# Nanobody design against ferrous iron transport protein A

The target is bacterial ferrous iron transport protein A: MPLAMTGPGQEVVLKAINWGPKMKKRLQDMGLTPGVKVSVISNNNNGAFILDVRGSRLVLGGMVAHQILVDIA

The starting nanobody, numbered sequentially along its chain: QVQLVETGGGSVQAGDSLTLSCAASERLSRFRMLGWYRQVPGKEREPVAALHVISGETNYADSVEGRFTISRDNAKNTMYLRMSSLKPEDTAVYYCAAIDLGYSDYGKYYWGQGTQVTVSS

The two are predicted to dock like this:
Amino acid sequence: MPLAMTGPGQEVVLKAINWGPKMKKRLQDMGLTPGVKVSVISNNNNGAFILDVRGSRLVLGGMVAHQILVDIA
Amino acid sequence: QVQLVETGGGSVQAGDSLTLSCAASERLSRFRMLGWYRQVPGKEREPVAALHVISGETNYADSVEGRFTISRDNAKNTMYLRMSSLKPEDTAVYYCAAIDLGYSDYGKYYWGQGTQVTVSS
Repeated sequence: MPLAMTGPGQEVVLKAINWGPKMKKRLQDMGLTPGVKVSVISNNNNGAFILDVRGSRLVLGGMVAHQILVDIA
Repeated sequence: QVQLVETGGGSVQAGDSLTLSCAASERLSRFRMLGWYRQVPGKEREPVAALHVISGETNYADSVEGRFTISRDNAKNTMYLRMSSLKPEDTAVYYCAAIDLGYSDYGKYYWGQGTQVTVSS
């Protein structure tokens, strides 16, 4: 399931990042590694995703999130 | 303003099939993603199926994979959810969604009003 489909209160597990190596490495360095649990805190009307990953907050745009695959926990 | 209207909900028995339709007021090709969500009372709305408009790639929640199929008919501006082998746990209000990730960095989400699906044992 694309991360862009998720909303507030959902817990998900990272499955894959369907970006090129440079973007993929950036996302992984921020803690988005395969198998990590991610809590979706918000996605406002502008599509910005606020996530909790290992107790840290991350902000991703919808353009980034639509190529990140997750499983609903 | 984009409008989405779901139809095809109803009451069925476990093991039955049902197809939901979602008619859009605009061309489906203007969107980046199309999707179906469901909501059980007291729970958050959850995605069940997604369709990437450009690539045609589909993704499903694990609980429905192999049983549900998202599709579209661009000529009718309509997307579909074909649900087979229905289970009582599929009982929910189903919403279609269209996601515009065009020139907006953050995107915009459009929602239907929902249609009830009830699956009895």

All structures and binding changes here are computed predictions for each variant, not measurements.

## CDR1 and the neighbouring loops

Trial 1 puts phenylalanine in place of the binder's Met33 (CDR1) and asparagine in place of Asp105 (CDR3). The modelled interaction gets weaker. Neither the starting design nor the variant has a reliable placement on the target, so contacts cannot explain the difference.

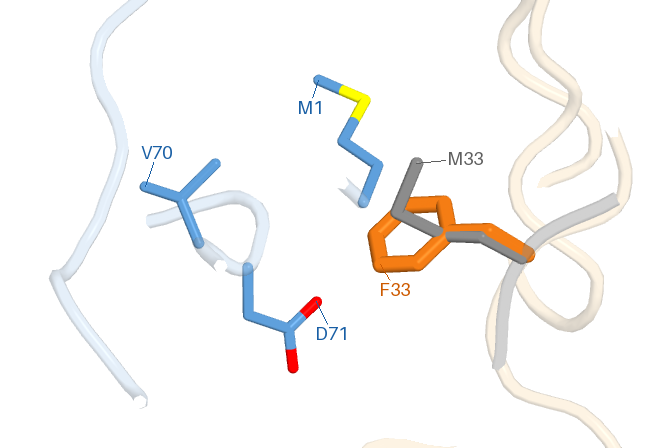
Phenylalanine in place of Met33 near target Met1, Val70 and Asp71, with the old binder laid onto the new pose (old side chain gray, new orange, target blue). These views use one predicted model apiece and draw its polar contacts as dashes; the text counts only contacts that most of the models share.

Trial 2 tries isoleucine in place of Met33, which is predicted to boost binding. The nanobody now takes a defined position, with Ile33 against the target's Pro2, Met5 and His66. A branched, less flexible hydrophobic side chain probably suits this largely nonpolar patch. The variant becomes the working design.

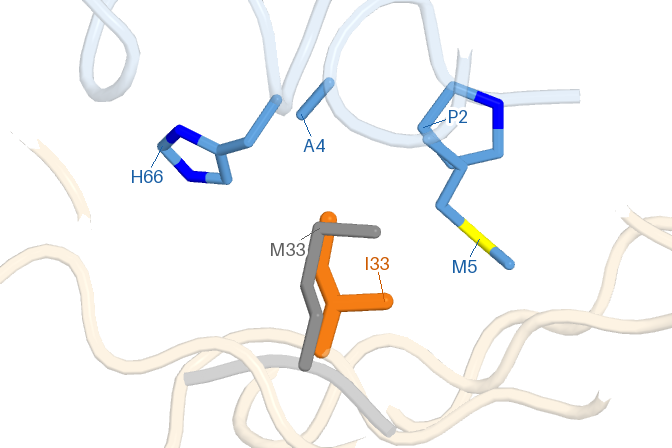
Isoleucine in place of Met33, with target Pro2, Ala4, Met5 and His66.

In trial 3, arginine in place of Glu57 (CDR2) makes predicted binding much weaker. Glu57 only grazes the target's Asn18, yet the variant has no dependable pose. So light a contact does not explain the loss, though the charge reversal may matter.

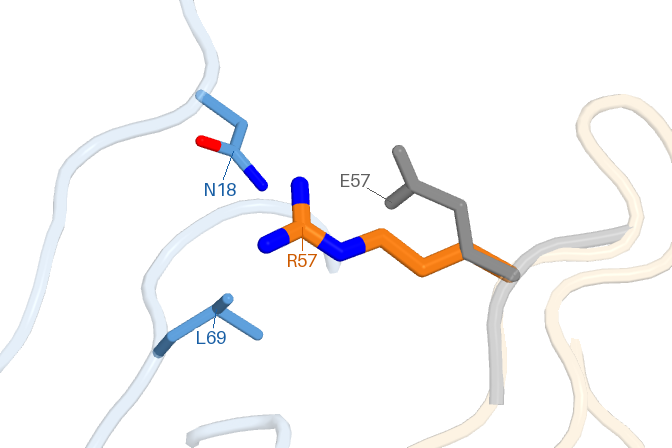
Arginine in place of Glu57, overlaid on the earlier pose near target Asn18 and Leu69.

Trial 4 combines isoleucine in place of Leu101 with aspartate in place of Gly102, both in CDR3, and predicted binding is weaker. Leu101 rests against the target's helical Gly62, Met63 and His66, while Gly102 brushes Met63. The variant's placement is uncertain. Either the altered branching or a charge beside the methionine could be responsible.

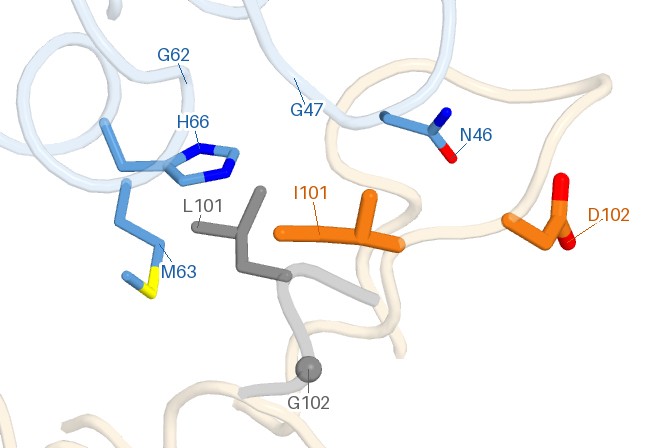
Isoleucine in place of Leu101 and aspartate in place of Gly102, with target Gly62, Met63 and His66.

With alanine in place of Ile33 in trial 5, the modelled interaction gets much weaker and the pose becomes unreliable. A methyl group is probably too small to cover the target's Pro2, Met5 and His66.

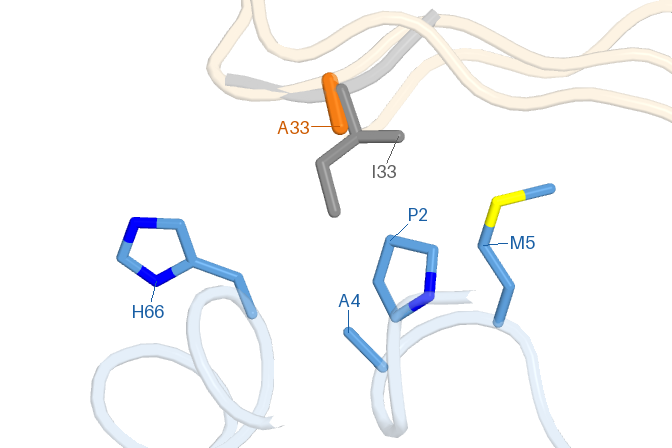
Alanine in place of Ile33, overlaid on the earlier pose with target Pro2, Met5 and His66.

Trial 6, asparagine in place of Ile33, is predicted to diminish binding sharply. Again no clear pose emerges. Asparagine is closer to isoleucine in size, which suggests that the patch needs nonpolar character as well as bulk.

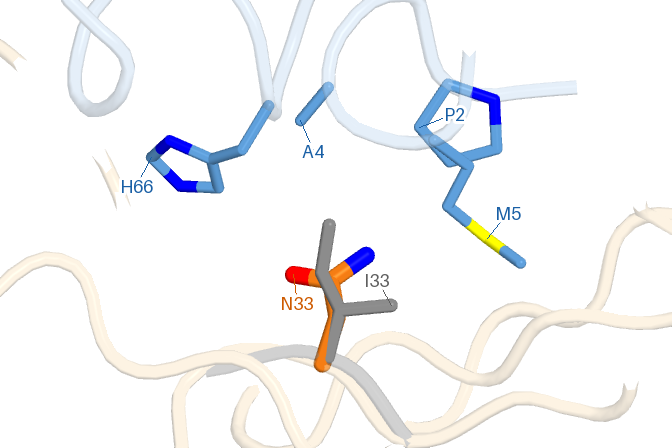
Asparagine in place of Ile33, overlaid on the earlier pose with target Pro2, Met5 and His66.

## The CDR3 loop

Trial 7 puts leucine in place of Gly107, and predicted binding is much stronger. The glycine offers only a backbone hydrogen bond to the target's Asn46. Leucine trades this for contact with the target's Ala4, Phe49 and Gly62, apparently filling a hydrophobic hollow. The binder's Asp105 also gains a hydrogen bond to the backbone of target Met63, and its Tyr109 settles against target Ala4. Leu107 joins Ile33 in the working design.

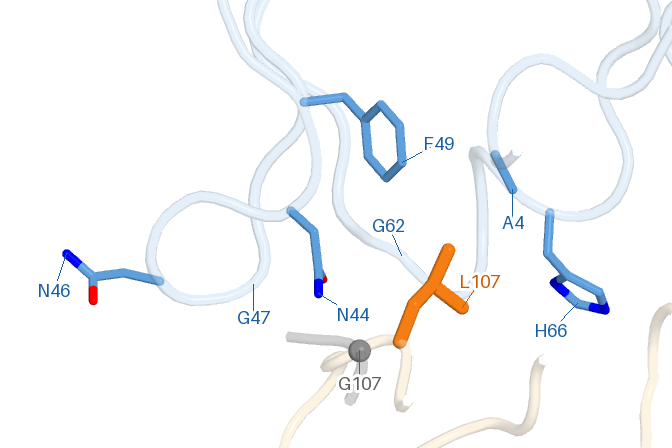
Leucine in place of Gly107, with target Ala4, Asn46, Phe49 and Gly62.

Trial 8 pairs methionine in place of Arg32 (CDR1) with asparagine in place of Tyr106. The modelled interaction gets far weaker. Met32 touches the target's Met63 and His66 but lacks arginine's hydrogen bond to His66. Asn106 stays against the target's Asn46 and Gly47, even adding a hydrogen bond to the Asn46 backbone. However, the binder's Asp105 and Tyr109 lose their packing against target Gly61 and Ala4, respectively. Either mutation could drive the decline.

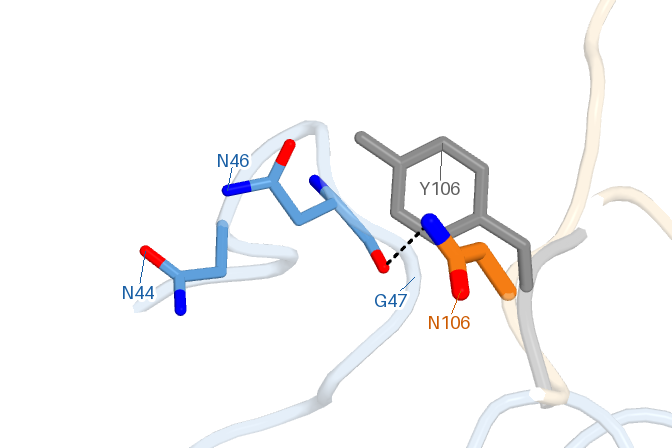
Asparagine in place of Tyr106, with target Asn44, Asn46 and Gly47.

In trial 9, serine in place of Asp105 and asparagine in place of Tyr109 are predicted to diminish binding greatly. Asp105 lies against the target's Gly61 and hydrogen-bonds to the backbone of Gly62 and Met63, at the start of a helix, where a negative charge is generally favorable. Serine manages only a main-chain bond to Met63. Asn109 has no stable contact, whereas tyrosine covers target Ala4 and bonds to its backbone. The binder's Pro47 and Tyr106 also slip off target Ile72 and Asn46, respectively.

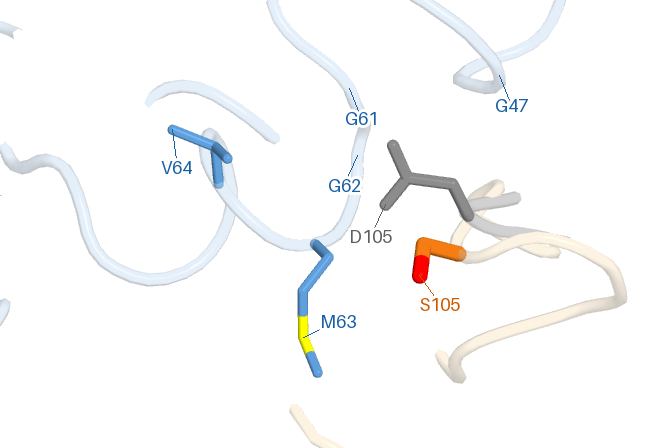
Serine in place of Asp105, with target Gly61, Gly62 and Met63.

Trial 10 has alanine in place of Tyr106 and methionine in place of Leu107, and predicted binding is weaker. Alanine only skims the target's Gly47, where the ring covers both Asn46 and Gly47. Methionine touches the target's Gly62 and His66 but leaves Ala4 and Phe49. Both losses of packing may contribute.

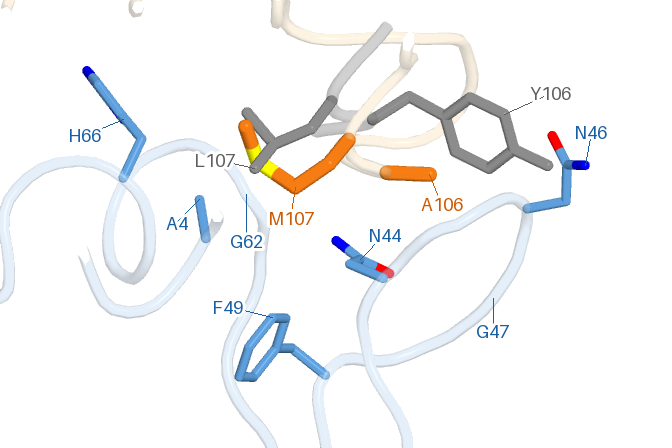
Alanine in place of Tyr106 and methionine in place of Leu107, with target Ala4, Asn46, Gly47, Phe49 and Gly62.

## Across the CDR loops

Trial 11 puts arginine in place of His52 (CDR2) and glutamate in place of Asp105. The modelled interaction gets much weaker, and the pose is no longer trustworthy. A long, charged arginine may suit the target's Pro2 less well than the histidine ring does. Glutamate keeps the negative charge but may overshoot the backbone at target Met63.

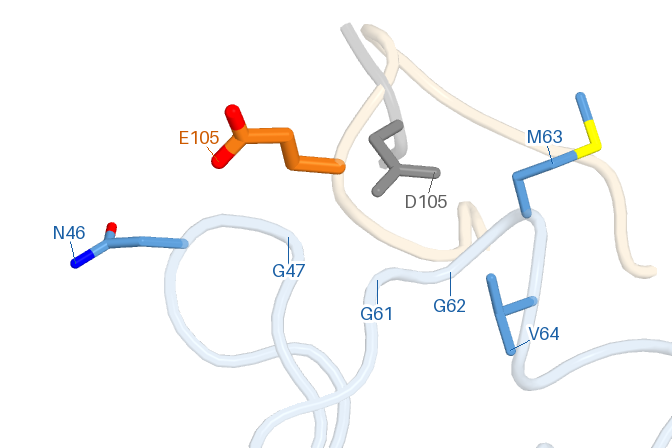
Glutamate in place of Asp105, overlaid on the earlier pose with target Gly61, Gly62 and Met63.

With aspartate in place of Ile33 and proline in place of Asp105 in trial 12, predicted binding is far weaker. The variant finds no settled position. Aspartate would bring charge to Ile33's spot beside the target's Pro2 and His66, while proline lacks both the carboxylate and the backbone NH available for bonding to the target helix. Their effects cannot be separated.

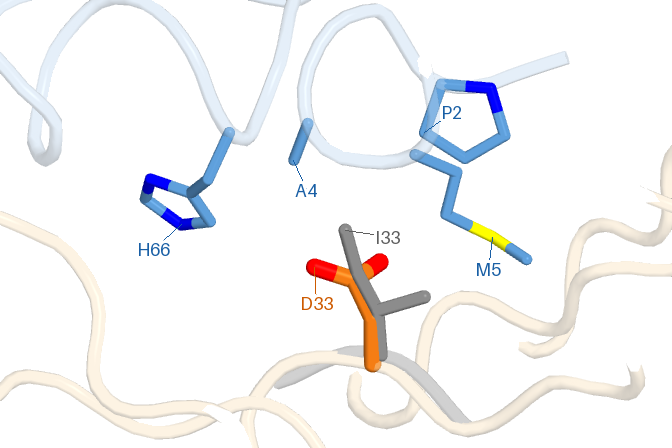
Aspartate in place of Ile33, overlaid on the earlier pose with target Pro2, Met5 and His66.

Trial 13, serine in place of Asn59 (CDR2) with tryptophan in place of Tyr109, is predicted to diminish binding. Serine exchanges packing against the target's Met1 for a hydrogen bond to its backbone. Tryptophan lies against target Asn43 and gives up tyrosine's packing and hydrogen bond at Ala4, a plausible but unisolated cause.

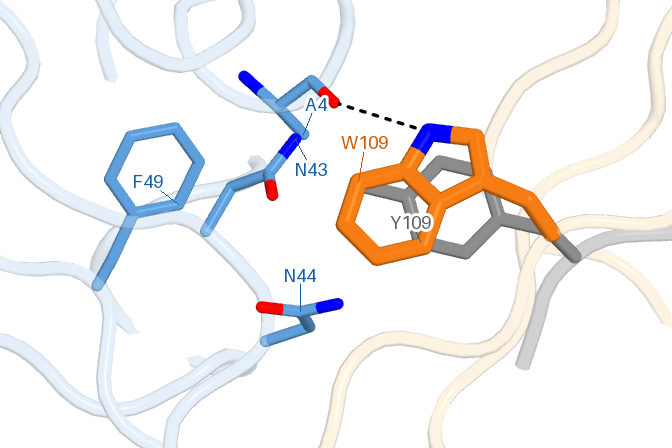
Tryptophan in place of Tyr109, with target Ala4, Asn43, Asn44 and Phe49.

In trial 14, glutamine in place of Leu107 makes the modelled interaction much weaker. No reliable pose remains, probably because a polar amide is a poor match for the target's Ala4 and Phe49.

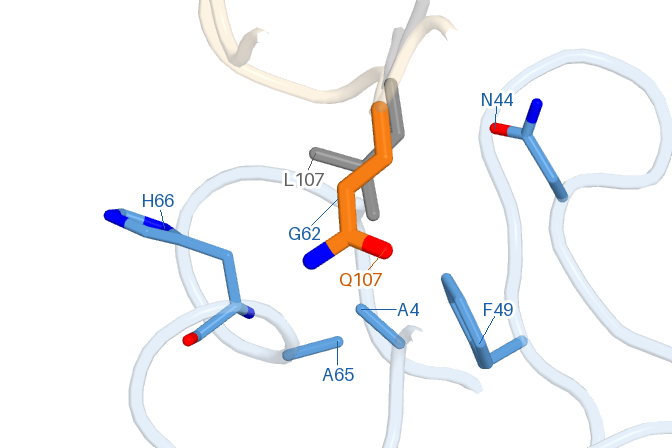
Glutamine in place of Leu107, overlaid on the earlier pose with target Ala4, Phe49 and Gly62.

Predicted binding is weaker in trial 15, with glycine in place of Arg32. The packing and hydrogen bond to the target's His66 both disappear. The binder also loses Pro47's contact with target Ile72, Asp105's bond to target Met63 and Leu107's contact with target Ala4, suggesting that arginine helps seat the wider interface.

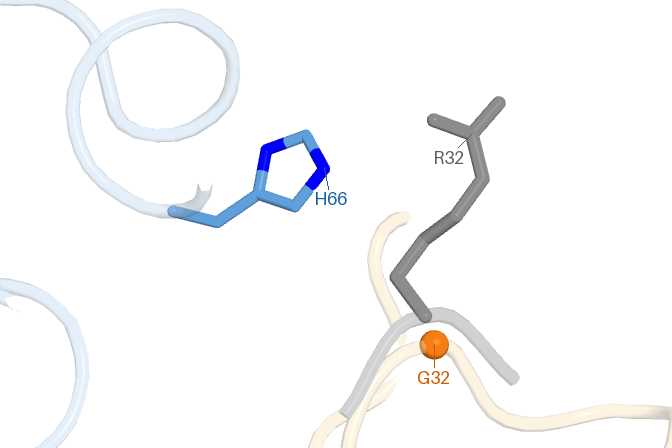
Glycine in place of Arg32, with target His66.

Trial 16 tries proline in place of Leu107, which is predicted to diminish binding severely. The placement becomes uncertain. Although nonpolar, proline probably cannot match leucine's reach toward the target's Ala4 and Phe49, and it may distort CDR3.

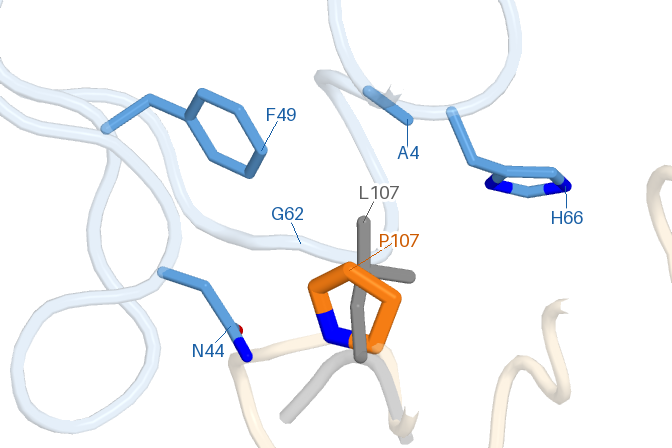
Proline in place of Leu107, overlaid on the earlier pose with target Ala4, Phe49 and Gly62.

## The CDR2 face

Trial 17 puts tyrosine in place of both His52 and Asn59, and the modelled interaction gets stronger. Tyr52 keeps the contact with the target's Pro2, extends to His66 and Leu69, and hydrogen-bonds to the His66 backbone. Tyr59 lies against target Pro2 and Leu69, where asparagine touches Met1. The binder's Tyr109 also gains a backbone hydrogen bond with target Asn45. The broad rings probably cover this nonpolar surface better, though neither can be credited alone. Both enter the working design.

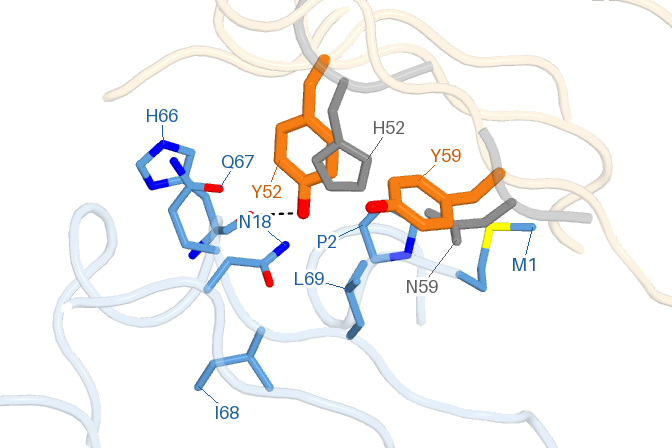
Tyrosine in place of His52 and Asn59, with target Met1, Pro2, His66 and Leu69.

## What the target favors

The best design overall carries Ile33, Tyr52, Tyr59 and Leu107. It has a confidently modelled interface and much stronger predicted binding than the start.

Its sequence is: QVQLVETGGGSVQAGDSLTLSCAASERLSRFRILGWYRQVPGKEREPVAALYVISGETYYADSVEGRFTISRDNAKNTMYLRMSSLKPEDTAVYYCAAIDLGYSDYLKYYWGQGTQVTVSS

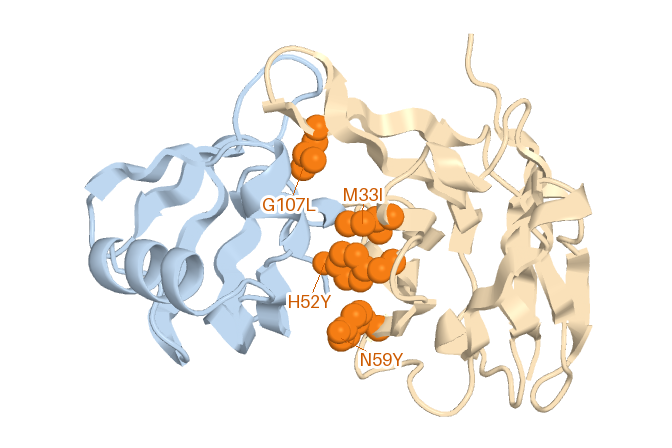
The final complex, with the target pale blue, the binder pale orange and side chains that differ from the start as orange spheres.

The predictions favor branched hydrophobic side chains at two binder positions: isoleucine at 33, against target Pro2, and leucine at 107, against target Ala4, Phe49 and Gly62. They also favor paired tyrosines at 52 and 59 over target Pro2 and Leu69, and retaining Arg32 beside target His66.

Evidence for the rest of CDR3 comes from paired mutations and is less certain. It supports keeping Leu101 and Asp105 against the target helix at Gly62 and Met63, Tyr106 on target Asn46 and Gly47, and Tyr109 between target Ala4, Asn43 and Asn45. The binder's Tyr37, Pro47 and Ala50, never varied, surround target Met5.

The predictions disfavor small or polar residues at binder position 33, glycine, glutamine or proline at 107, glycine at 32 and arginine at 57.